# A nanobody against a dioxygenase LigA domain protein

The target was an extradiol ring-cleavage dioxygenase LigAB LigA subunit domain-containing protein from Comamonadaceae.

Target sequence: MNAIKQAKNHIAKNPFTESAKTFADLVLSLESQEPFRLERLYELDLGDFDLALAMLKEWRLERYYAGKAKLYDFALQLNQLDTTTAQPAETAPTR

Starting nanobody, numbered sequentially along the chain: QVQLAESGGGLVQAGGSLRLSCAASGRGFRLYNMGWFRQAPGKERDFVAGIVFSNGKLYYADSVKGRFTITRDNYKNTLYLQMDSLKPEDTAVYYCKGYYVEPGELFGEFVWGQGTLVTVSS

Predicted structure:
Amino acid sequence: MNAIKQAKNHIAKNPFTESAKTFADLVLSLESQEPFRLERLYELDLGDFDLALAMLKEWRLERYYAGKAKLYDFALQLNQLDTTTAQPAETAPTR
Amino acid sequence: QVQLAESGGGLVQAGGSLRLSCAASGRGFRLYNMGWFRQAPGKERDFVAGIVFSNGKLYYADSVKGRFTITRDNYKNTLYLQMDSLKPEDTAVYYCKGYYVEPGELFGEFVWGQGTLVTVSS
């Protein structure tokens, strides 16, 4: 299972791209109640689209994988929310 | 709404220096990722440099690493780009980009400045 790690690496390479923002928001939506507009995935190039789908599949299959928590916390940091003000961090994959 | 305004562009000879400024105004400026992009005529906007506020990490495009320095003045709500050893290929419109999250929201939006022209003559 390496799509979750690849997604984290993709975001970390340059978090200022629209693709990185799409991945970060998608990850945050997986463990929050915020809706995610699926059309954003179709704005990705095909390689990034395939990675997003693989990440979603791994997210569903891996209930307690520590990599999910790392990716979620990283996405949260990119939104400039610190852990003391963010409610989604308390609902992150560690539950 | 947040507005970004760039300044400091101009004409400079190769090997020279410029400092660009990006002032943020409107709703709170605090704790946003900010960066610089540039667009040469006939080309797409390319990433130049950025700072992630939450952890302070700096990002530079390979083409500017070692020559450009991004800094932020939280007191003035201003992002700076110090550009040294300028080359003719650095000629572009430089845009400030910020990531803004409304209080209480999980997702944010990118906001762009209007751009400042930098021309580097040979």
């Amino acid at each position: 299972m390496n799509a979750i790690k690849q997604a984290k690496n993709h975001i970390a390479k340059n978090p200022f791209t629209e693709s990185a923002k799409t991945f970060a928001d998608l990850v945050l939506s997986l463990e929050s109640q915020e809706p995610f507009r699926l059309e954003r995935l179709y704005e990705l190039d095909l390689g990034d689209f395939d990675l997003a789908l693989a990440m979603l599949k791994e997210w569903r299959l891996e209930r307690y994988y520590a990599g999910k928590a790392k990716l979620y916390d990283f996405a949260l940091q990119l939104n400039q929310l610190d852990t003391t003000t963010a409610q989604p961090a308390e609902t992150a994959p560690t539950r | 709404q947040v507005q970004l305004a760039e300044s400091g562009g101009g004409l400079v000879q190769a090997g020279g220096s410029l400092r660009l400024s990006c002032a943020a105004s409107g709703r709170g400026f605090r704790l946003y990722n900010m960066g610089w992009f540039r667009q040469a005529p006939g080309k797409e906007r390319d990433f130049v440099a950025g700072i992630v506020f939450s952890n302070g990490k700096l990002y530079y495009a390979d083409s500017v690493k070692g020559r450009f320095t991004i800094t932020r003045d939280n007191y003035k709500n201003t992002l700076y780009l110090q550009m040294d050893s300028l080359k003719p290929e650095d000629t572009a419109v430089y845009y400030c980009k910020g990531y803004y999250v409304e209080p209480g929201e999980l997702f944010g939006e990118f906001v762009w400045g209007q751009g400042t022209l930098v021309t580097v003559s040979s």

All structures and binding outcomes described here were computed rather than measured.

## CDR1, CDR3 and the target around F16 and N79

The first variant combined binder edits N33L in CDR1 and E102L in CDR3, and was predicted to bind better than the start. The starting nanobody could not be placed reliably, whereas L33 now lay against target P15 and F16, a plausible home for a nonpolar side chain. L102 made no lasting contact, though either edit could have contributed. This design became the incumbent.

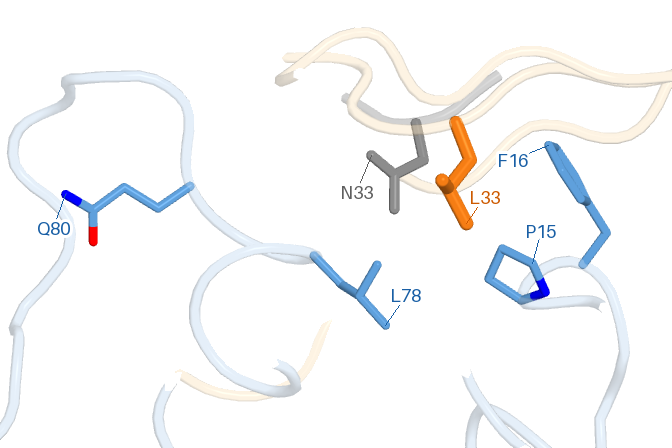
N33L near target P15 and F16, with the old side chain gray, the new one orange and target residues blue. In every panel, a dashed line is a polar contact in that particular model; the discussion ignores those that don't recur across predictions.

G35Y in CDR1 with F107N in CDR3 gave a large predicted loss. Binder G35 had grazed target F16, and F107 had rested against target D25, L28 and E34. No reliable pose remained, perhaps because tyrosine crowded the first site or asparagine could not cover the second.

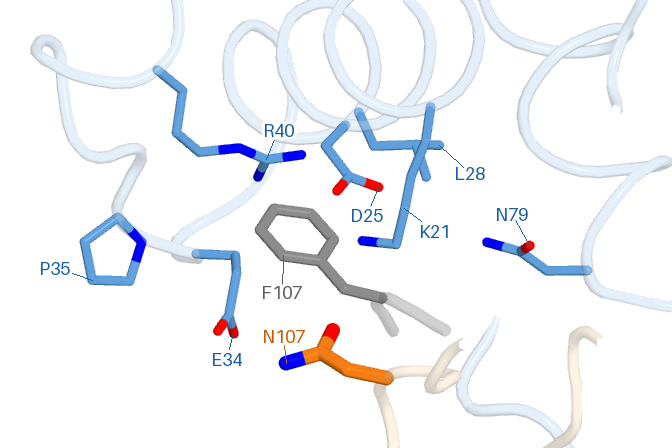
F107N overlaid on the incumbent's pose, near target D25, L28 and E34.

Y32L in CDR1 with G108A in CDR3 was predicted to impair binding. Y32 had lain along target L78 through L81 and hydrogen-bonded to the N79 backbone; leucine reached only L78 and N79, without that bond. Binder residue 108 kept its backbone hydrogen bond to target K21. The visible losses were at 32, but that did not establish which edit was responsible.

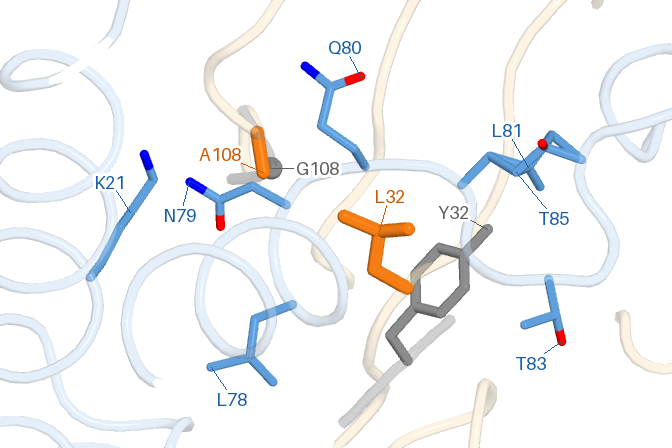
Y32L and G108A with target K21 and L78 through L81.

The calculation strongly disfavored the CDR3 pair V101F and F110W. Binder V101 had touched target N79, while F110 had sat against target F16, T17, E18 and K21. The variant had no dependable placement, suggesting that at least one of the larger side chains did not fit.

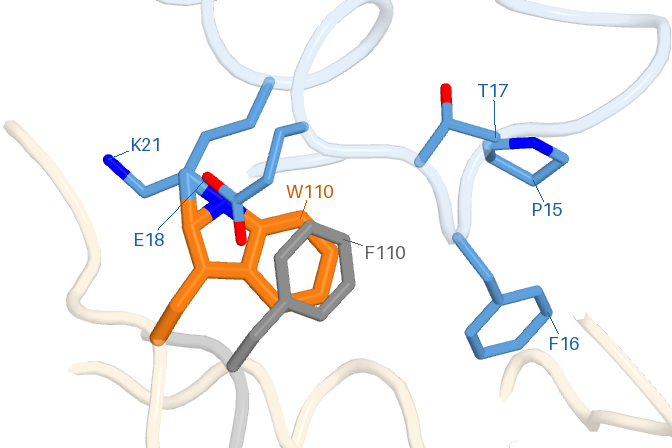
F110W beside target F16, T17, E18 and K21.

Y99K and V101K, also in CDR3, were predicted to improve binding, and both were kept. K99 retained the tyrosine's hydrogen bond to target N79 but not its contact with K21. K101 replaced valine's packing with a hydrogen bond to the N79 backbone, a natural role for a long, flexible donor. The pose shifted: binder V52 gained target L78 and binder S54 bonded to the target Q77 backbone, while L33 left target P15.

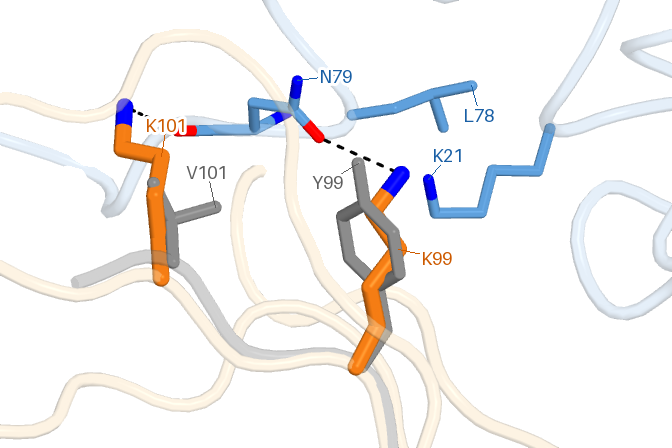
Y99K and V101K near target K21 and N79, with the old binder overlaid on the new pose.

## CDR2 and the neighboring loops

G50V in CDR2 with K99F in CDR3 was predicted to be highly deleterious. Binder G50 had only brushed target F16, and there may have been little room for a side chain. Phenylalanine's ring also could not reproduce the hydrogen bond from K99 to target N79. Either could explain why no credible pose emerged.

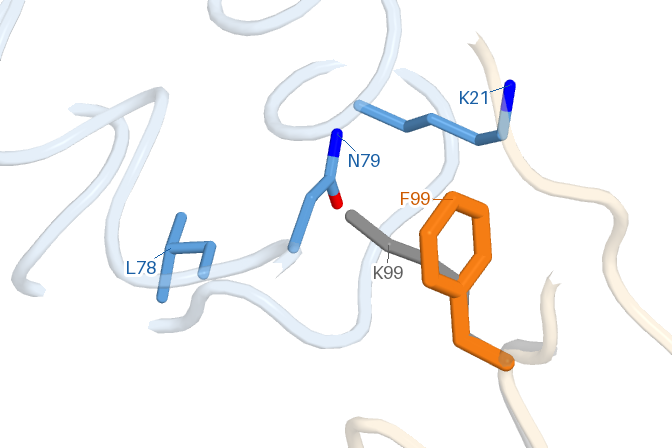
K99F overlaid on the incumbent's pose, near target K21, L78 and N79.

Pairing R30I in CDR1 with G50L brought a large predicted loss and left the placement uncertain. R30 had contacted target L81, so its replacement may have mattered. Still, leucine at 50 fitted the same inference of crowding near target F16.

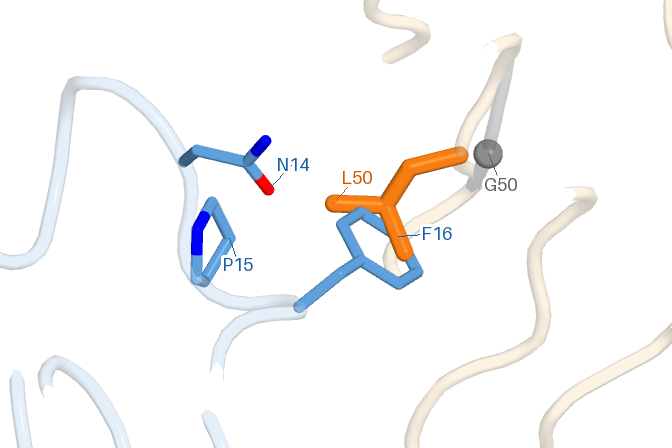
G50L overlaid on the incumbent's pose, beside target N14, P15 and F16.

The CDR2 variant S54L with N55T was predicted to bind worse. Leucine still touched target Q77 but lost serine's hydrogen bond to its backbone and the contact with Q80, suggesting that the small hydroxyl was useful. Binder residue 55 stayed at the fringe of Q77. Elsewhere, K99 gained target K21, but K101 lost its bond to target N79.

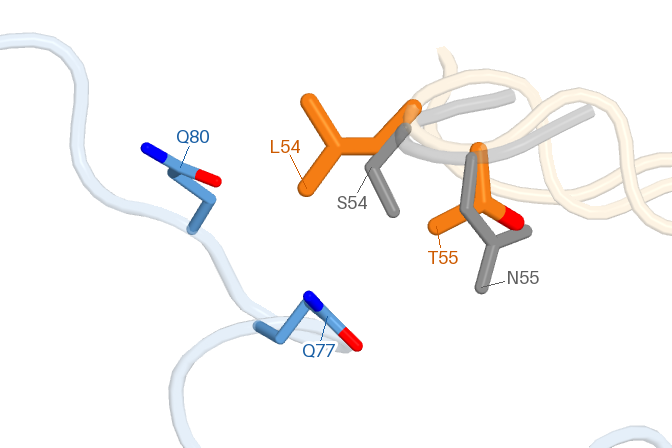
S54L and N55T near target Q77 and Q80, with the old binder overlaid on the new pose.

G35N in CDR1 with Y59A in CDR2 was strongly disfavored by the calculation. Alanine removed a ring that had lain against target P15 and F16, while asparagine added bulk where glycine had skimmed F16. No reliable complex formed in the model, possibly because both edits disturbed the same patch.

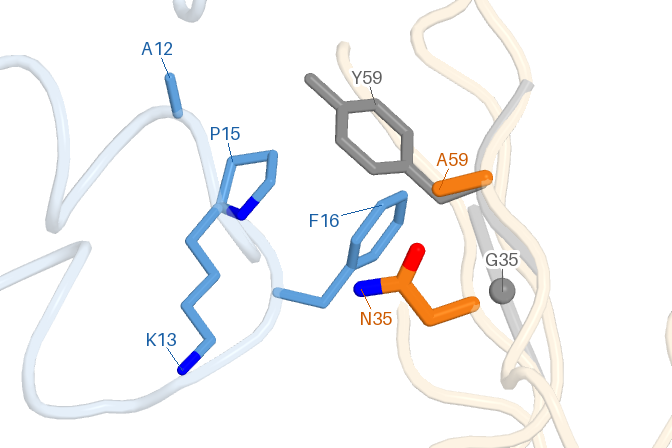
Y59A and G35N overlaid on the incumbent's pose, near target P15 and F16.

F107W alone, in CDR3, was predicted to impair binding. Tryptophan kept target D25, L28, E34 and F36 and added S29 and P35, and new contacts appeared elsewhere too. However, neighboring binder L106 lost its contact with target L28 and its backbone hydrogen bond to N79. The larger ring may have gained surface by displacing its own loop.

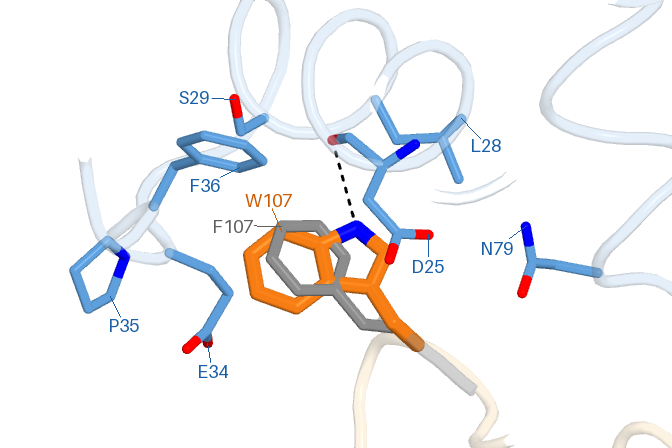
F107W among target D25, L28, S29, E34, P35 and F36.

With S54R and Y59V in CDR2, the nanobody was predicted to bind far worse and could not be positioned reliably. Arginine may have been too long for serine's place at the target Q77 backbone, or valine too small to replace tyrosine over target P15 and F16.

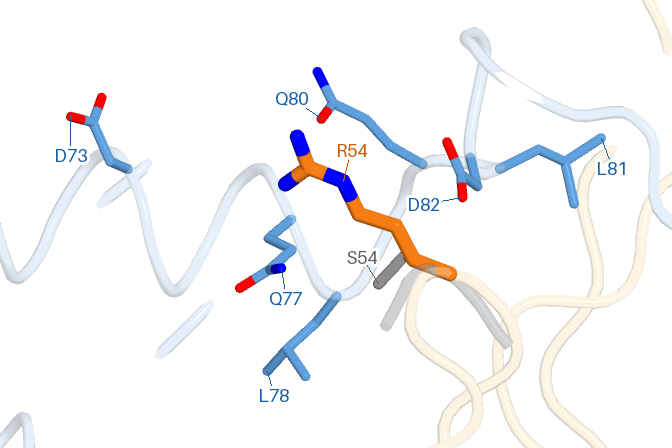
S54R overlaid on the incumbent's pose, near target Q77 and Q80.

## The loops facing target P15–F16 and N79–L81

Y32L, now alone in CDR1, gave a predicted gain and entered the incumbent. Leucine kept target N79 and gave up Q80 and L81, while binder L33 regained target P15 and K99 gained target K21. The smaller residue may have let nearby side chains settle. This cast suspicion on G108A in the earlier pair, although the background and pose had changed since then.

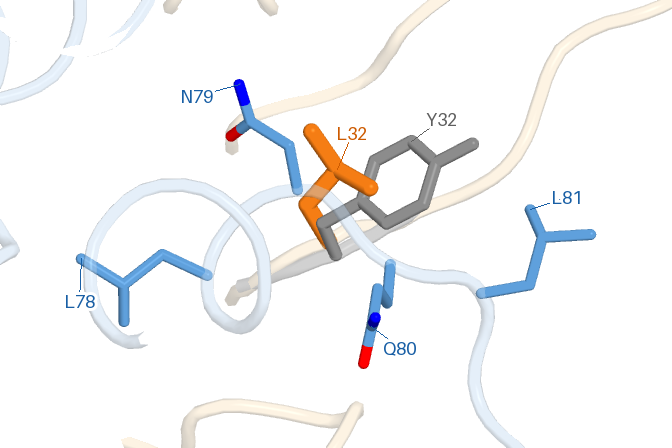
Y32L beside target N79, Q80 and L81.

The CDR1 edits R30G and L32K were predicted to be deleterious. Glycine retained only a trace of arginine's contact with target L81. K32 reached target Q80 as well as N79, but binder K101 lost its bond to the N79 backbone, perhaps because two lysines now competed for the same region.

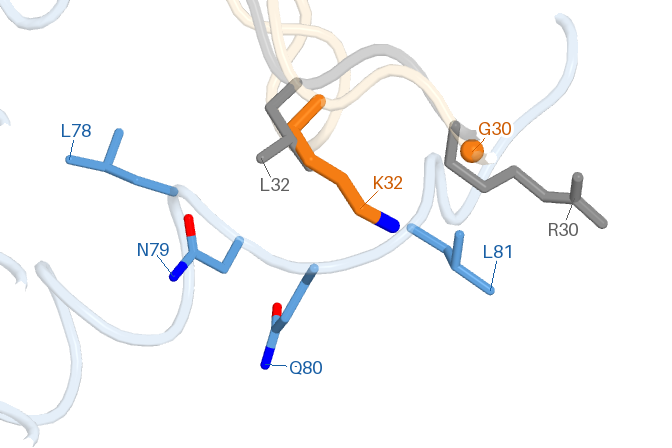
L32K and R30G with target N79, Q80 and L81.

G50R in CDR2 with F110M in CDR3 produced a large predicted loss, with no trustworthy pose. Arginine again put bulk near target F16, and flexible methionine may have been a poor substitute for the flat ring against target F16, T17, E18 and K21.

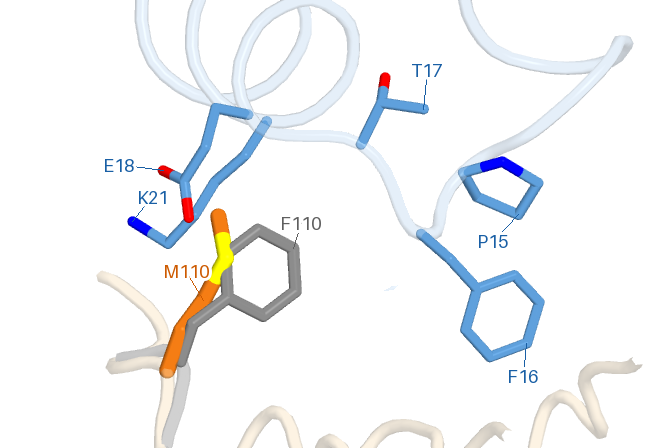
F110M overlaid on the incumbent's pose, near target F16, T17, E18 and K21.

L33Q in CDR1 with P103D in CDR3 was predicted to impair binding severely. Glutamine kept target F16 but lost P15, and as the pose moved, K99 left target K21 and L106 left target E34. Neither side chain at binder 103 made steady contact, though proline may have helped shape the loop.

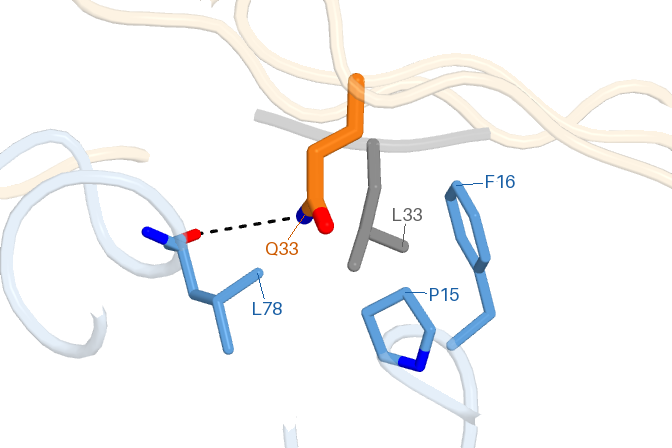
L33Q near target P15, F16 and L78.

The calculation heavily disfavored L32N with L33N in CDR1. N32 gained hydrogen bonds to the backbone of target N79 and Q80, and binder N55 bonded to target Q77. Yet the pose shifted, N33 lost target P15 and K99 lost target K21. The echo of L33Q suggested that extra polar bonds did not make up for a nonpolar side chain at 33.

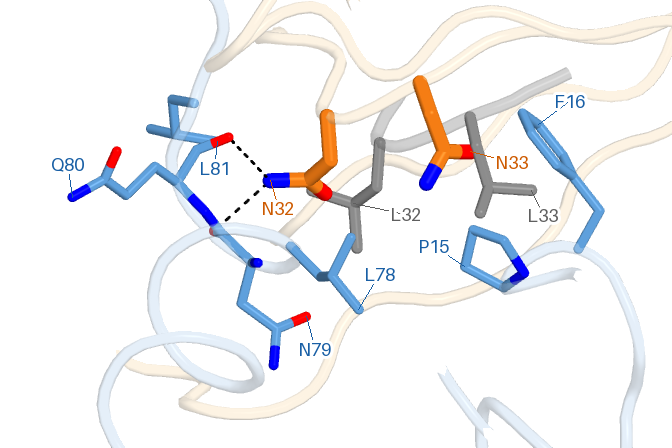
L32N and L33N with target P15, F16, N79 and Q80.

I51F in CDR2 with K101R in CDR3 was predicted to be beneficial, and both edits were carried forward. Where lysine had bonded only to the target N79 backbone, arginine's branched donor group also reached that of Q80, and the side chain lay against L81. Binder R30, L31 and L32 all gained contact with Q80, while R30 left L81 and V52 left target L78. Binder residue 51 still only grazed target F16, so arginine offered the clearer explanation, though it was never tested alone.

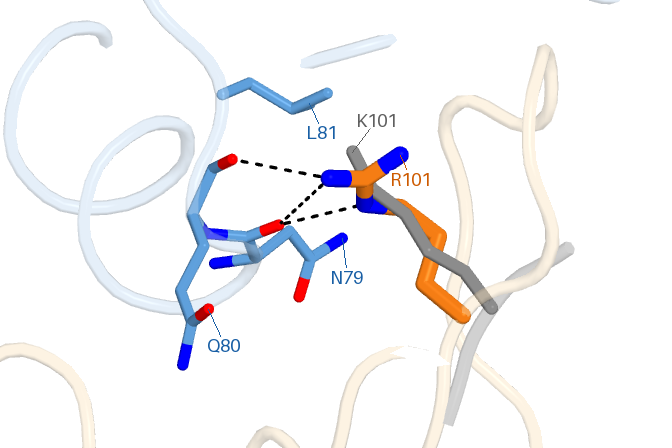
K101R beside target N79, Q80 and L81.

The CDR2 variant S54K with Y59W was predicted to bind much worse. K54 touched target Q80 in place of serine's bond to the Q77 backbone, and binder N55 lost its own bond to Q77. W59 kept target P15, F16 and the bond to the A12 backbone, and traded packing against K13 for a bond to its backbone. The losses at Q77 seemed the likelier cause.

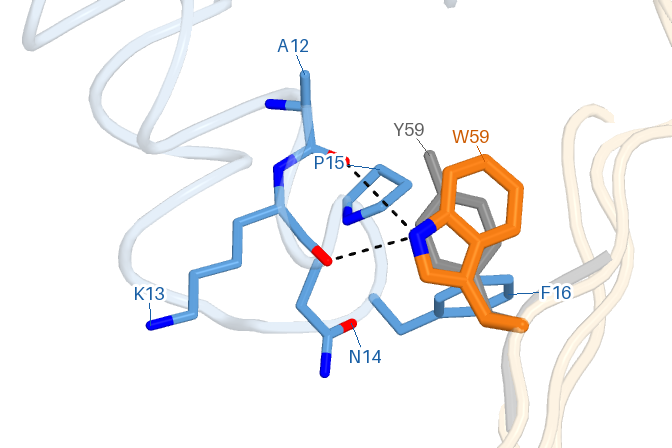
Y59W near target A12, K13, P15 and F16.

## The whole interface

The best design came from the I51F and K101R variant. Relative to the start it carried Y32L, N33L, I51F, Y99K, V101R and E102L, and it was predicted to bind far better, with a confidently modelled interface.

Final sequence: QVQLAESGGGLVQAGGSLRLSCAASGRGFRLLLMGWFRQAPGKERDFVAGFVFSNGKLYYADSVKGRFTITRDNYKNTLYLQMDSLKPEDTAVYYCKGKYRLPGELFGEFVWGQGTLVTVSS

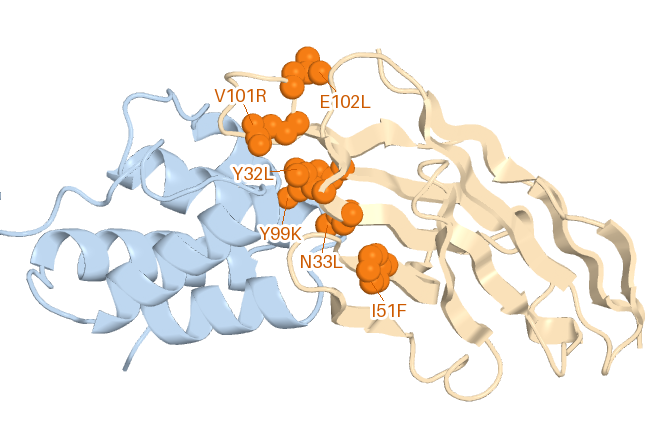
The final complex, with the target pale blue, the binder pale orange and side chains that differ from the start as orange spheres.

The predictions favored a nonpolar surround for target P15 and F16, built from binder L33, V52, Y59 and F110 with framework F37 and F47. Beside it, binder K97 formed a salt bridge with target E18 and the G108 backbone bonded to target K21, while L106 and F107 covered target L28 and E34. Along target Q77 to Q80, the preference was for hydrogen-bond donors, often aimed at the backbone: a small serine at binder 54, lysine at 99 and arginine at 101, with leucine alongside at 32.

The calculations argued against polar residues at binder 33, enlarging G35, G50, S54 or F107, and replacing Y59 or F110, although all but the F107 warning rested on paired edits. Added contacts were generally not favored when they cost the fit against target P15 or an existing hydrogen bond to Q77 or N79.